Researcher: Which surface does this minibinder cover on its target, the EthD domain-containing protein from Xylariales?

The target sequence is: MVAATVSVCYPAGVKFDMDYYIKTHMPLVQKHWAKHGLKSWKVGHYTNPEAPYAVQAWLEWEDLSQWGKATATPEAKEIFDDIANFSDKTPVTLSGTITGGASW

The starting binder, 77 residues long, is: ASGAEIRRLKREVDWNFQFMLFYKRQGQLAAPIFQEAVRRGEISRAEAEGYLQNLRDNSEEYRQKYLEYRRLYREAQ

Co-folded model of the target and the binder:
Amino acid sequence: MVAATVSVCYPAGVKFDMDYYIKTHMPLVQKHWAKHGLKSWKVGHYTNPEAPYAVQAWLEWEDLSQWGKATATPEAKEIFDDIANFSDKTPVTLSGTITGGASW
Amino acid sequence: ASGAEIRRLKREVDWNFQFMLFYKRQGQLAAPIFQEAVRRGEISRAEAEGYLQNLRDNSEEYRQKYLEYRRLYREAQ
């Protein structure tokens, strides 16, 4: 069950190492944050020419308080310091509650 | 200073500024969340203060880097 979503969006024009992101960074995120209620992650690459972002990660959490706690722990600094290893731009982070959904 | 060094310093200024803001915003987000968790007995007051202090410490670390790179950037122009 998930009640919160976090989006991490890297701006258009970023020099971005997708292989490192998928194989190293996101596993590091999972290692540290699964125990704090992170339930899933996925990554998209936007290719339409008008997109303001090139890469987006979706992180879904049991609730929003868990995102707040996770970013406040010392382990979070390792995660955020790692961004320089795959991106030449800082991301925009969006966080909030999930108010509905469906799957089929 | 060289054009390449000026561009490098600008990137450092921008990078550290954005992380300073990120940690500041996370502190603003987390404070009411932790206050409620303390009221519910889910964490202690000491734990909540420790988490909030970590966010403030991280923001301050990036603030100090931002100020230093801003100074170097101004001197390089």
């Amino acid at each position: 069950m998930v009640a919160a979503t976090v989006s991490v969006c890297y701006p258009a024009g970023v020099k971005f190492d997708m292989d490192y992101y998928i194989k190293t960074h996101m596993p590091l995120v999972q290692k540290h944050w699964a125990k704090h209620g992170l339930k899933s992650w996925k990554v998209g690459h936007y290719t339409n020419p008008e997109a303001p972002y090139a890469v987006q990660a979706w992180l879904e959490w049991e609730d929003l308080s868990q995102w707040g706690k996770a970013t406040a722990t010392p382990e979070a600094k390792e995660i955020f310091d790692d961004i320089a290893n795959f991106s030449d731009k800082t991301p925009v982070t969006l966080s909030g509650t999930i108010t509905g959904g469906a799957s089929w | 200073a060289s054009g390449a060094e000026i561009r490098r310093l600008k990137r450092e200024v921008d990078w550290n500024f954005q992380f300073m803001l990120f940690y500041k915003r996370q502190g603003q987000l987390a404070a009411p969340i932790f206050q409620e968790a303390v009221r519910r007995g889910e964490i202690s007051r000491a734990e909540a203060e420790g988490y909030l202090q970590n966010l403030r410490d991280n923001s301050e670390e990036y603030r100090q880097k931002y100020l230093e790179y801003r100074r170097l950037y101004r001197e390089a122009q």

Modeller: It covers a mostly helical stretch of the target from L64 to A84, the loop that follows, and strand residues T93 and S95. The binder's first helix runs across target W67, F80 and T90, while its second lies by target A72, K77 and D81. All the structures and effects we discuss are predictions from a structural model, unverified by measurement.

Researcher: The starting design is our reference until a variant beats it. The first trial changes Y to L at position 51 and N to W at position 58, both in the second helix. Is that an improvement or a regression?

Modeller: A large predicted improvement, and both substitutions enter the reference. Binder N58 only grazes target K77, whereas W58 lies against target A72, T73, P74 and K77. Position 51 keeps target A72 and trades K69 for T73. The broad indole ring plausibly covers surface that a short amide cannot, although this trial alone cannot divide the credit.

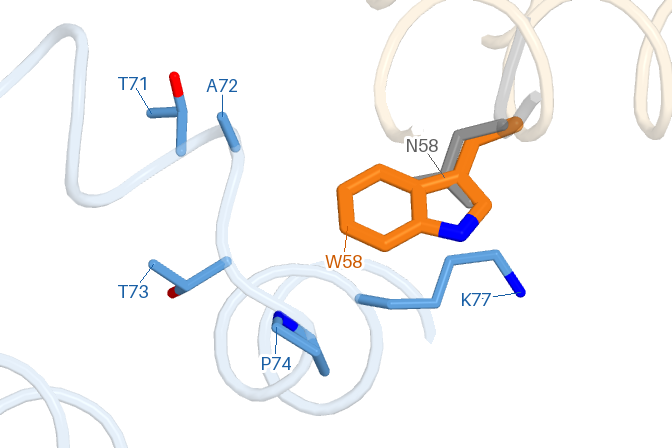
N to W at position 58 beside target A72, T73, P74 and K77, with the old side chain gray, the new one orange and target residues blue. These views use one predicted model apiece and draw its polar contacts as dashes; the text goes by what most predictions agree on, which may be fewer bonds.

Researcher: If the reference acquires F to A at position 19, in the first helix, which way does binding move?

Modeller: Sharply downward, the model predicts, so the reference is unchanged. Binder F19 rests against target I83 and T90, while A19 loses both and touches F80 instead. In this design, a methyl group seems a poor replacement for the ring's nonpolar surface.

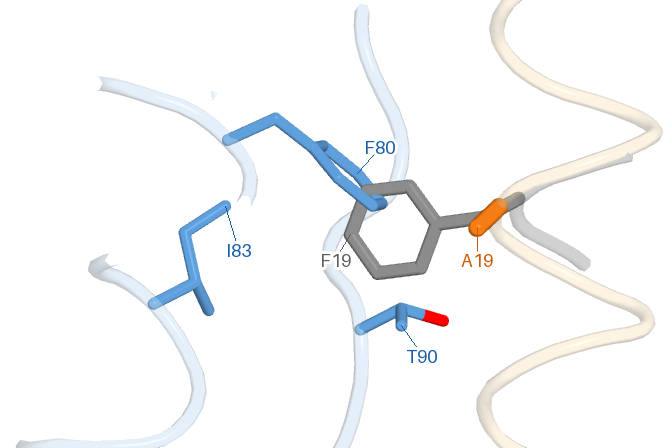
F to A at position 19, with target F80, I83 and T90.

Researcher: Does G to E at position 3 strengthen the binder's hold?

Modeller: No, predicted binding stays roughly where it is, and G3 remains. Neither residue, near the beginning of the first helix, makes a lasting contact with the target. Glutamate generally suits a helix better than glycine, but no benefit shows here.

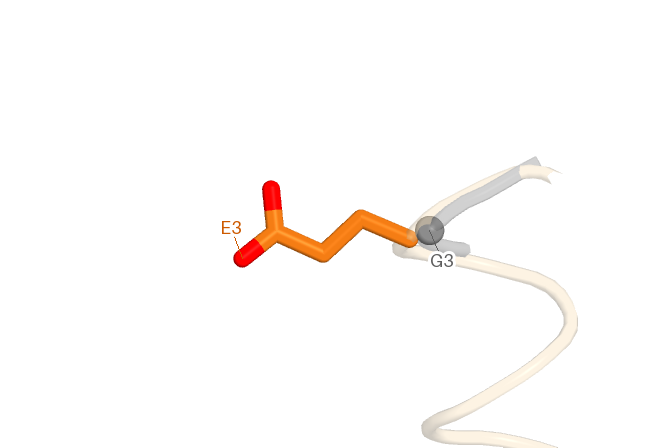
G to E at position 3, with no target residue near enough to draw.

Researcher: Is Y to K at position 62, in the second helix, an improvement or a regression?

Modeller: A predicted improvement, and K62 joins the reference. Binder Y62 hydrogen-bonds to target D81, while the lysine only brushes it. Elsewhere, binder F19, F22 and L29 gain contacts with target F80, P91 and W67 respectively, though binder Q18 loses target T90 and binder F34 loses target A72. A positive charge near the aspartate may help, as may the shifted fit of the first helix.

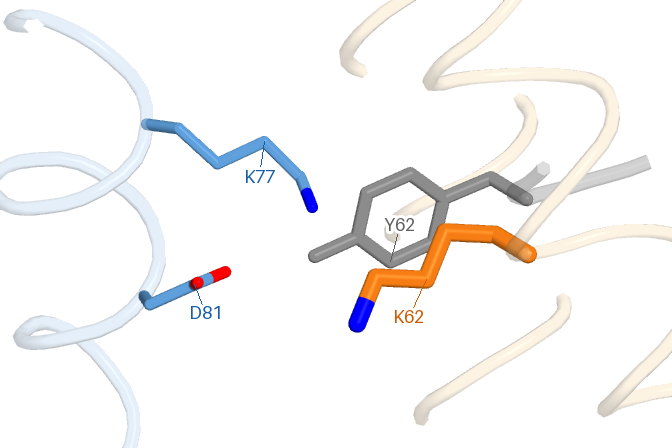
Y to K at position 62, with target K77 and D81.

Researcher: Suppose the reference takes F to Q at position 34, in the first helix. Where does binding go?

Modeller: Probably nowhere; the prediction is flat and F34 stays. Its ring sits against target G68 and K69. Glutamine gives up K69 but keeps G68 and hydrogen-bonds to its backbone, which may offset the lost packing.

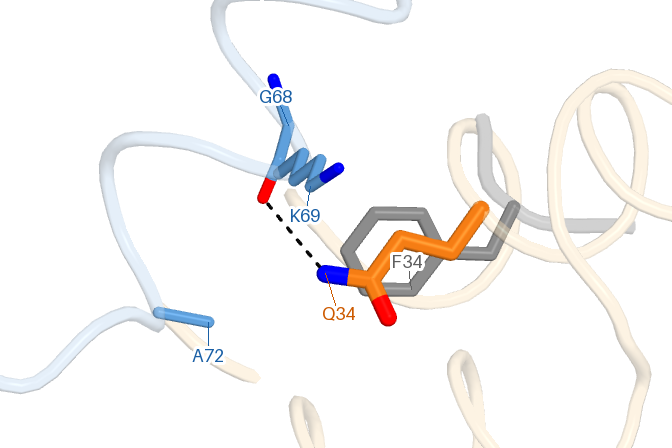
F to Q at position 34, with target G68, K69 and A72.

Researcher: Does L to Q at position 29, in the same helix, tighten the grip?

Modeller: No, modelled binding is about the same, so L29 is kept. The leucine touches target W67 and T93. Glutamine still meets W67 and forms hydrogen bonds to target S95 and the backbone of T93. Polar groups must shed water to pair up, which could explain why the new bonds bring no net gain.

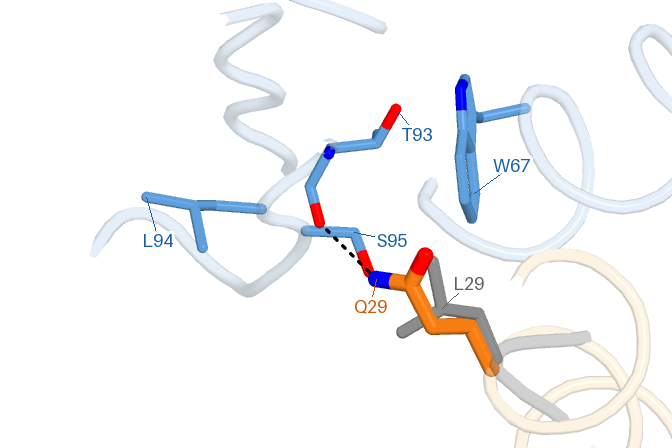
L to Q at position 29, with target W67, T93, L94 and S95.

Researcher: What about L to Y at position 29 together with E to D at position 47: improvement or regression?

Modeller: Neither; the pair is predicted to perform on par and is not carried forward. Binder Y29 keeps target W67 and exchanges T93 for G68. In the second helix, binder E47 has a salt bridge to target K69 that the shorter aspartate loses. The two effects may both be small, or they may cancel.

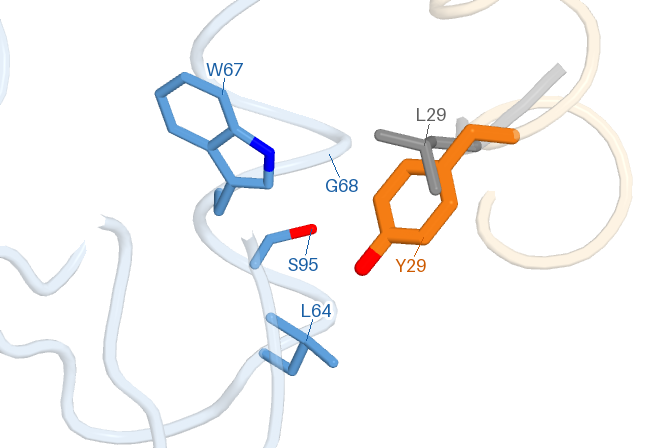
L to Y at position 29, with the old binder laid onto the new pose beside target L64, W67, G68 and S95.

Researcher: With F to M at position 22, in the first helix, which direction would binding take?

Modeller: Downward, by the prediction, so F22 stays. The phenylalanine contacts target F80 and P91, while methionine keeps F80 and reaches I83 instead of P91. Both are hydrophobic, so I infer that shape matters, with a rigid ring fitting between an aromatic residue and a proline better than a flexible chain.

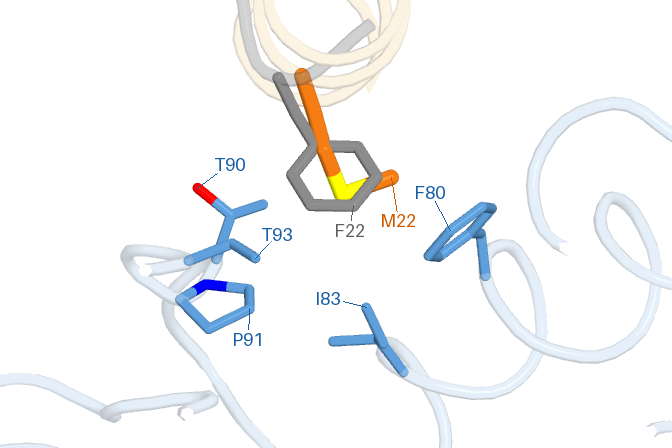
F to M at position 22, with target F80, I83, T90, P91 and T93.

Researcher: Does pairing Y to D at position 23 with L to F at position 51 strengthen the hold?

Modeller: No, computed binding gets much weaker, and neither is kept. Binder Y23, in the first helix, leans on target F80, which aspartate hardly reaches. Binder F51 meets the same target K69 and A72 as the leucine, although the salt bridge from binder E47 to K69 disappears. I suspect the aspartate, which removes a ring and puts negative charge near target D81, but the two substitutions are not separated.

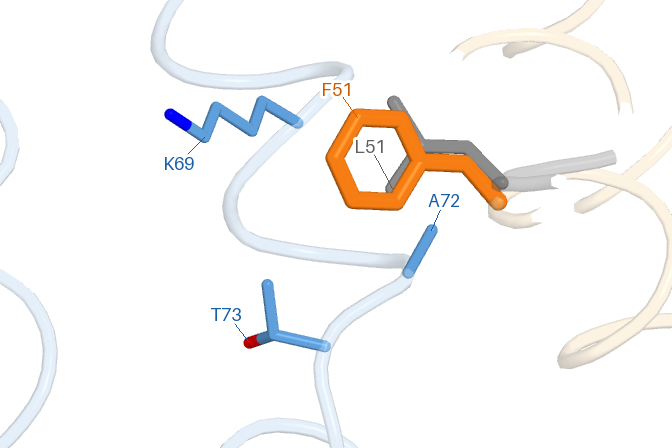
L to F at position 51, with target K69, A72 and T73.

Researcher: Is Q to Y at position 26, in the first helix, a step up or down from the reference?

Modeller: A large step down in predicted binding, so Q26 remains. The glutamine fits against target W67 and T71 and hydrogen-bonds to T71. Tyrosine touches both and adds target F80 and T93, but lacks that bond. The wider contact apparently cannot make up for the missing bond or for the awkwardness of a bulky ring here.

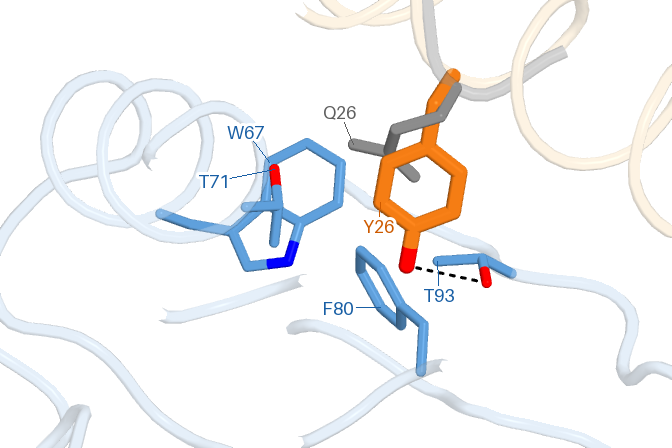
Q to Y at position 26, with target W67, T71, F80 and T93.

Researcher: If the reference acquires F to L at position 22 and L to E at position 51, how does binding move?

Modeller: Downward is the expectation, and the reference stands. Binder L22 loses target P91 and scarcely reaches F80. Binder E51 only skims target A72, T73 and P74, where leucine sits against K69 and A72. Both sites lose nonpolar packing, so either could be responsible.

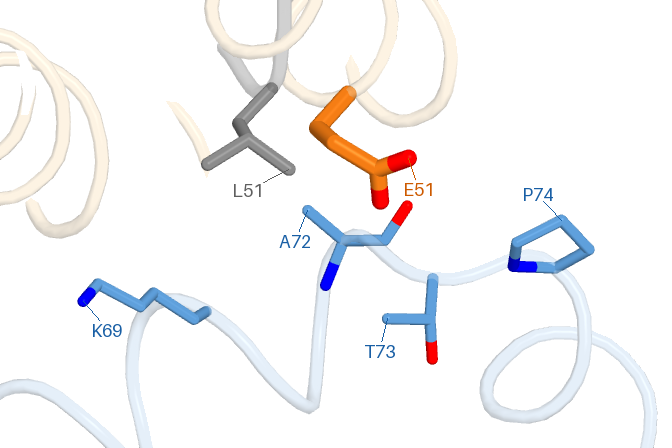
L to E at position 51, with target K69, A72, T73 and P74.

Researcher: Does R to Q at position 25, in the first helix, make the binder hold on more firmly?

Modeller: No, predicted binding weakens, so R25 is retained. Neither side chain has a stable contact with the target. Binder F34 gains target A72 and binder L51 loses target K69, but these shifts do not clearly explain the result.

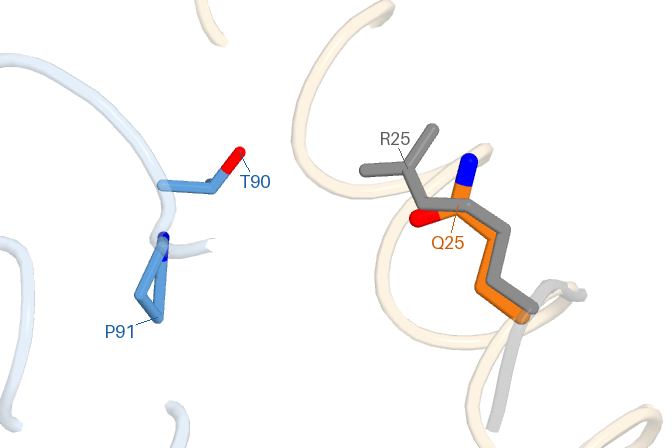
R to Q at position 25, with target T90 and P91.

Researcher: Is I to L at position 33, further along that helix, an improvement or a regression?

Modeller: Neither; it is modelled as on par, and I33 stays. Isoleucine contacts target L64, S65 and W67, and leucine keeps the first two. This edge of the site seems to tolerate different branching in a hydrophobic side chain.

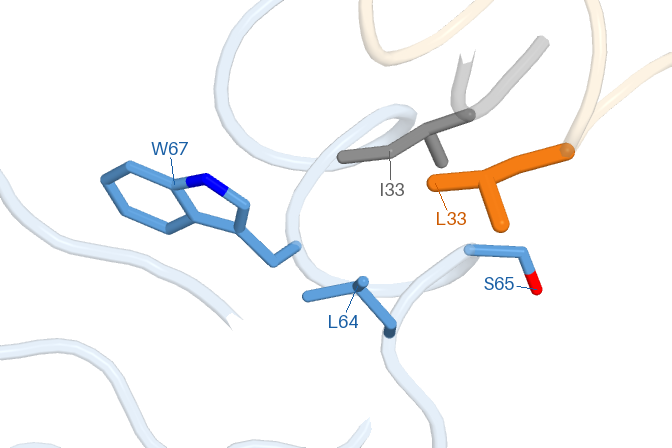
I to L at position 33, with target L64, S65 and W67.

Researcher: If the present reference takes F to A at position 19, which way does binding go?

Modeller: Upward, the model predicts, and A19 enters the reference. Binder F19 here contacts target F80, I83 and T90, while alanine just grazes T90. However, binder Q18 gains a hydrogen bond to the backbone of target D88, and binder Y23 gains one to target D81, although binder E61 also comes near that like-charged aspartate.

The same substitution is strongly unfavorable in the earlier trial, and the two backgrounds differ only in Y or K at position 62. Perhaps with lysine there, removing the ring lets the helix settle so that its neighbours form those bonds.

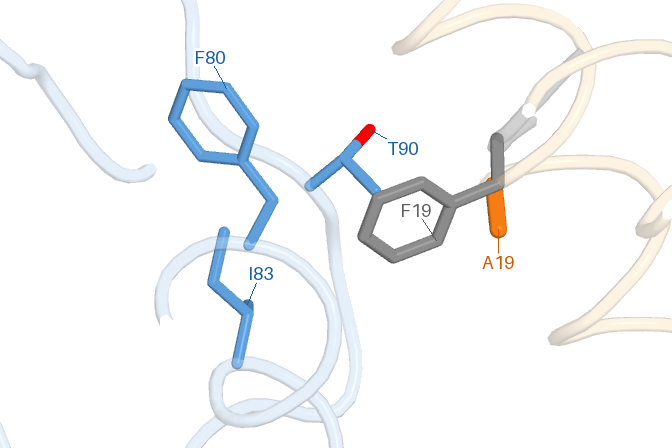
F to A at position 19, with target F80, I83 and T90.

Researcher: Does Q to W at position 26 strengthen binding?

Modeller: No, it is predicted to become far weaker, and Q26 stays. Tryptophan keeps target W67 and T71, including a hydrogen bond to T71, and trades F80 for T93. Meanwhile binder L29 loses target W67 and T93, and binder I33 loses target L64. Since tyrosine fares badly without the bond and tryptophan with it, bulk is the likelier shared problem.

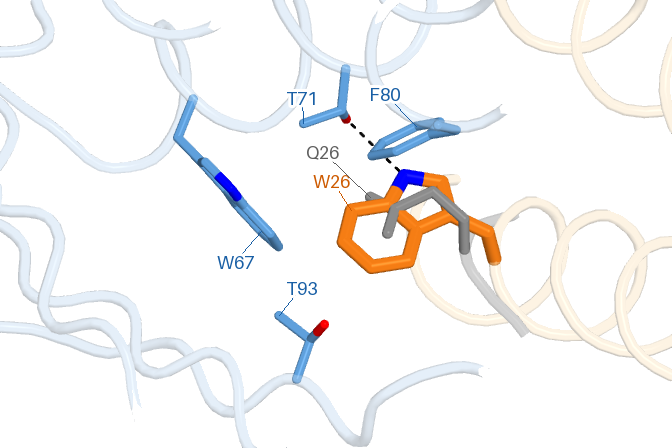
Q to W at position 26, with target W67, T71, F80 and T93.

Researcher: Is W to N at position 58, restoring the starting residue, an improvement or a regression?

Modeller: A large predicted regression, so W58 is kept. Of the tryptophan's contacts with target A72, T73, P74 and K77, asparagine retains only K77. Binder Q18 also loses its hydrogen bonds to the backbone of target D88 and T90. This isolates position 58 and suggests that tryptophan contributes to the gain in the first trial.

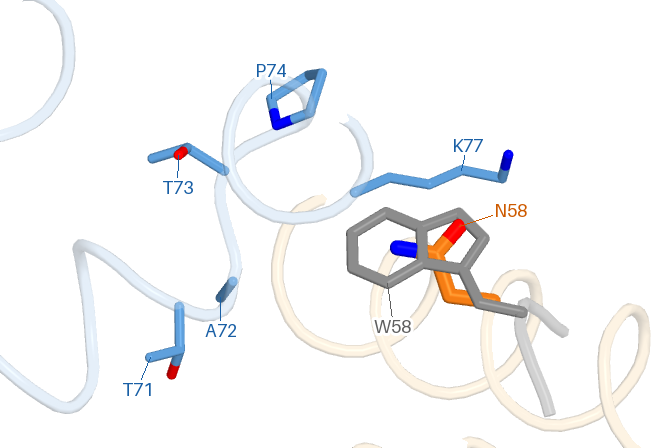
W to N at position 58, with target A72, T73, P74 and K77.

Researcher: Where would binding move with Q to I at position 18 and Y to A at position 23?

Modeller: Steeply downward in the prediction, and neither is adopted. In the reference, binder Q18 bonds to the backbone of target D88 and T90, while binder Y23 meets target F80 and bonds to D81. The variant cannot be placed reliably on the target, so its contacts are unknown. Neither new side chain can form hydrogen bonds, which may cost the first helix two anchors at once.

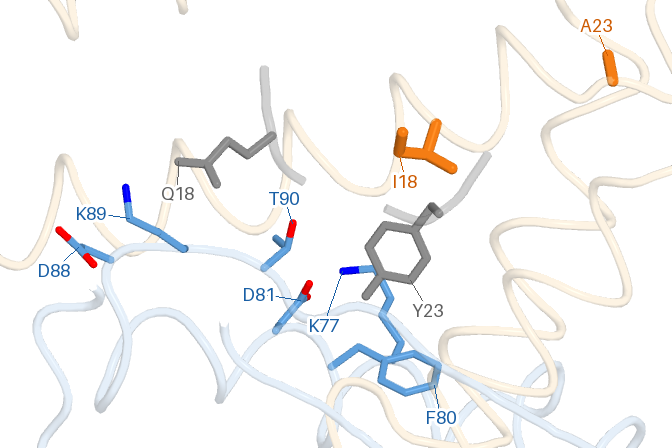
Q to I at position 18 and Y to A at position 23, with the variant laid onto the earlier design's pose beside target F80, D81, D88 and T90.

Researcher: Does I to Y at position 33 strengthen the hold?

Modeller: No, expected binding stays roughly level, and I33 remains. Tyrosine keeps target L64 and W67, loses S65 and adds a hydrogen bond to S95, while binder Q26 loses target W67. As with leucine, the position seems accommodating, here even to a ring.

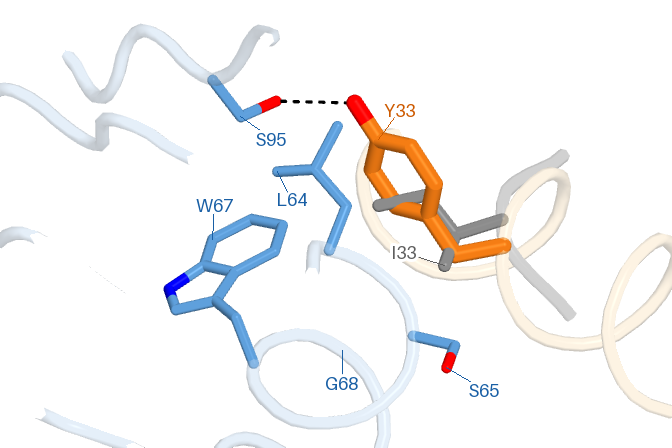
I to Y at position 33, with target L64, S65, W67, G68 and S95.

Researcher: Which design comes out best overall?

Modeller: The one combining F to A at position 19, Y to L at position 51, N to W at position 58 and Y to K at position 62. It is predicted to bind far better than the start, and its interface is modelled with confidence.

Its sequence is: ASGAEIRRLKREVDWNFQAMLFYKRQGQLAAPIFQEAVRRGEISRAEAEGLLQNLRDWSEEKRQKYLEYRRLYREAQ

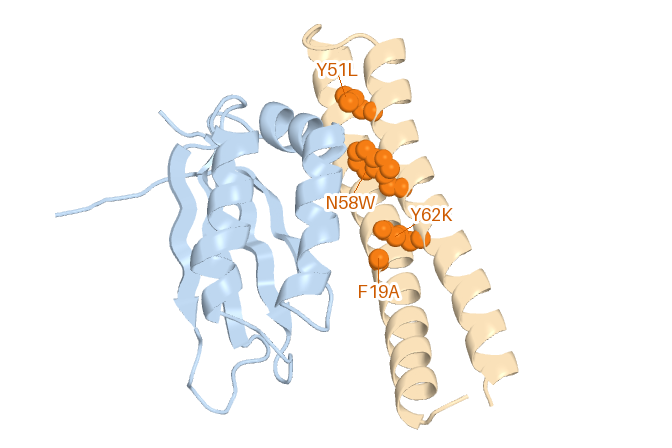
The whole final complex, with the target pale blue, the binder pale orange and the side chains that differ from the start as orange spheres.

Researcher: What does this target want from a binder, then?

Modeller: The predictions favor aromatic side chains on two patches: binder W58 over target A72 to K77, and binder F22 and Y23 around target F80. They favor a slim, polar glutamine at position 26, beside target W67 and T71. Hydrogen bonds from binder Q18 to the target loop and from binder Y23 to target D81 also appear useful, though those positions change only in paired substitutions. Binder W15 covers target I83, A84 and the loop, but is never varied.

At position 62 they prefer lysine, which in the final model forms a salt bridge with target D81 despite lying near target K77. Alanine at position 19 is favored only with that lysine present. Binder positions 3, 29, 33 and 34 tolerate the alternatives tried, without gain.

The predictions argue against large rings at position 26, a short amide at 58, methionine at 22 and glutamine in place of R25. With less certainty, they also discourage leucine at 22, losing the ring at 23, and acidic residues at 23 or 51.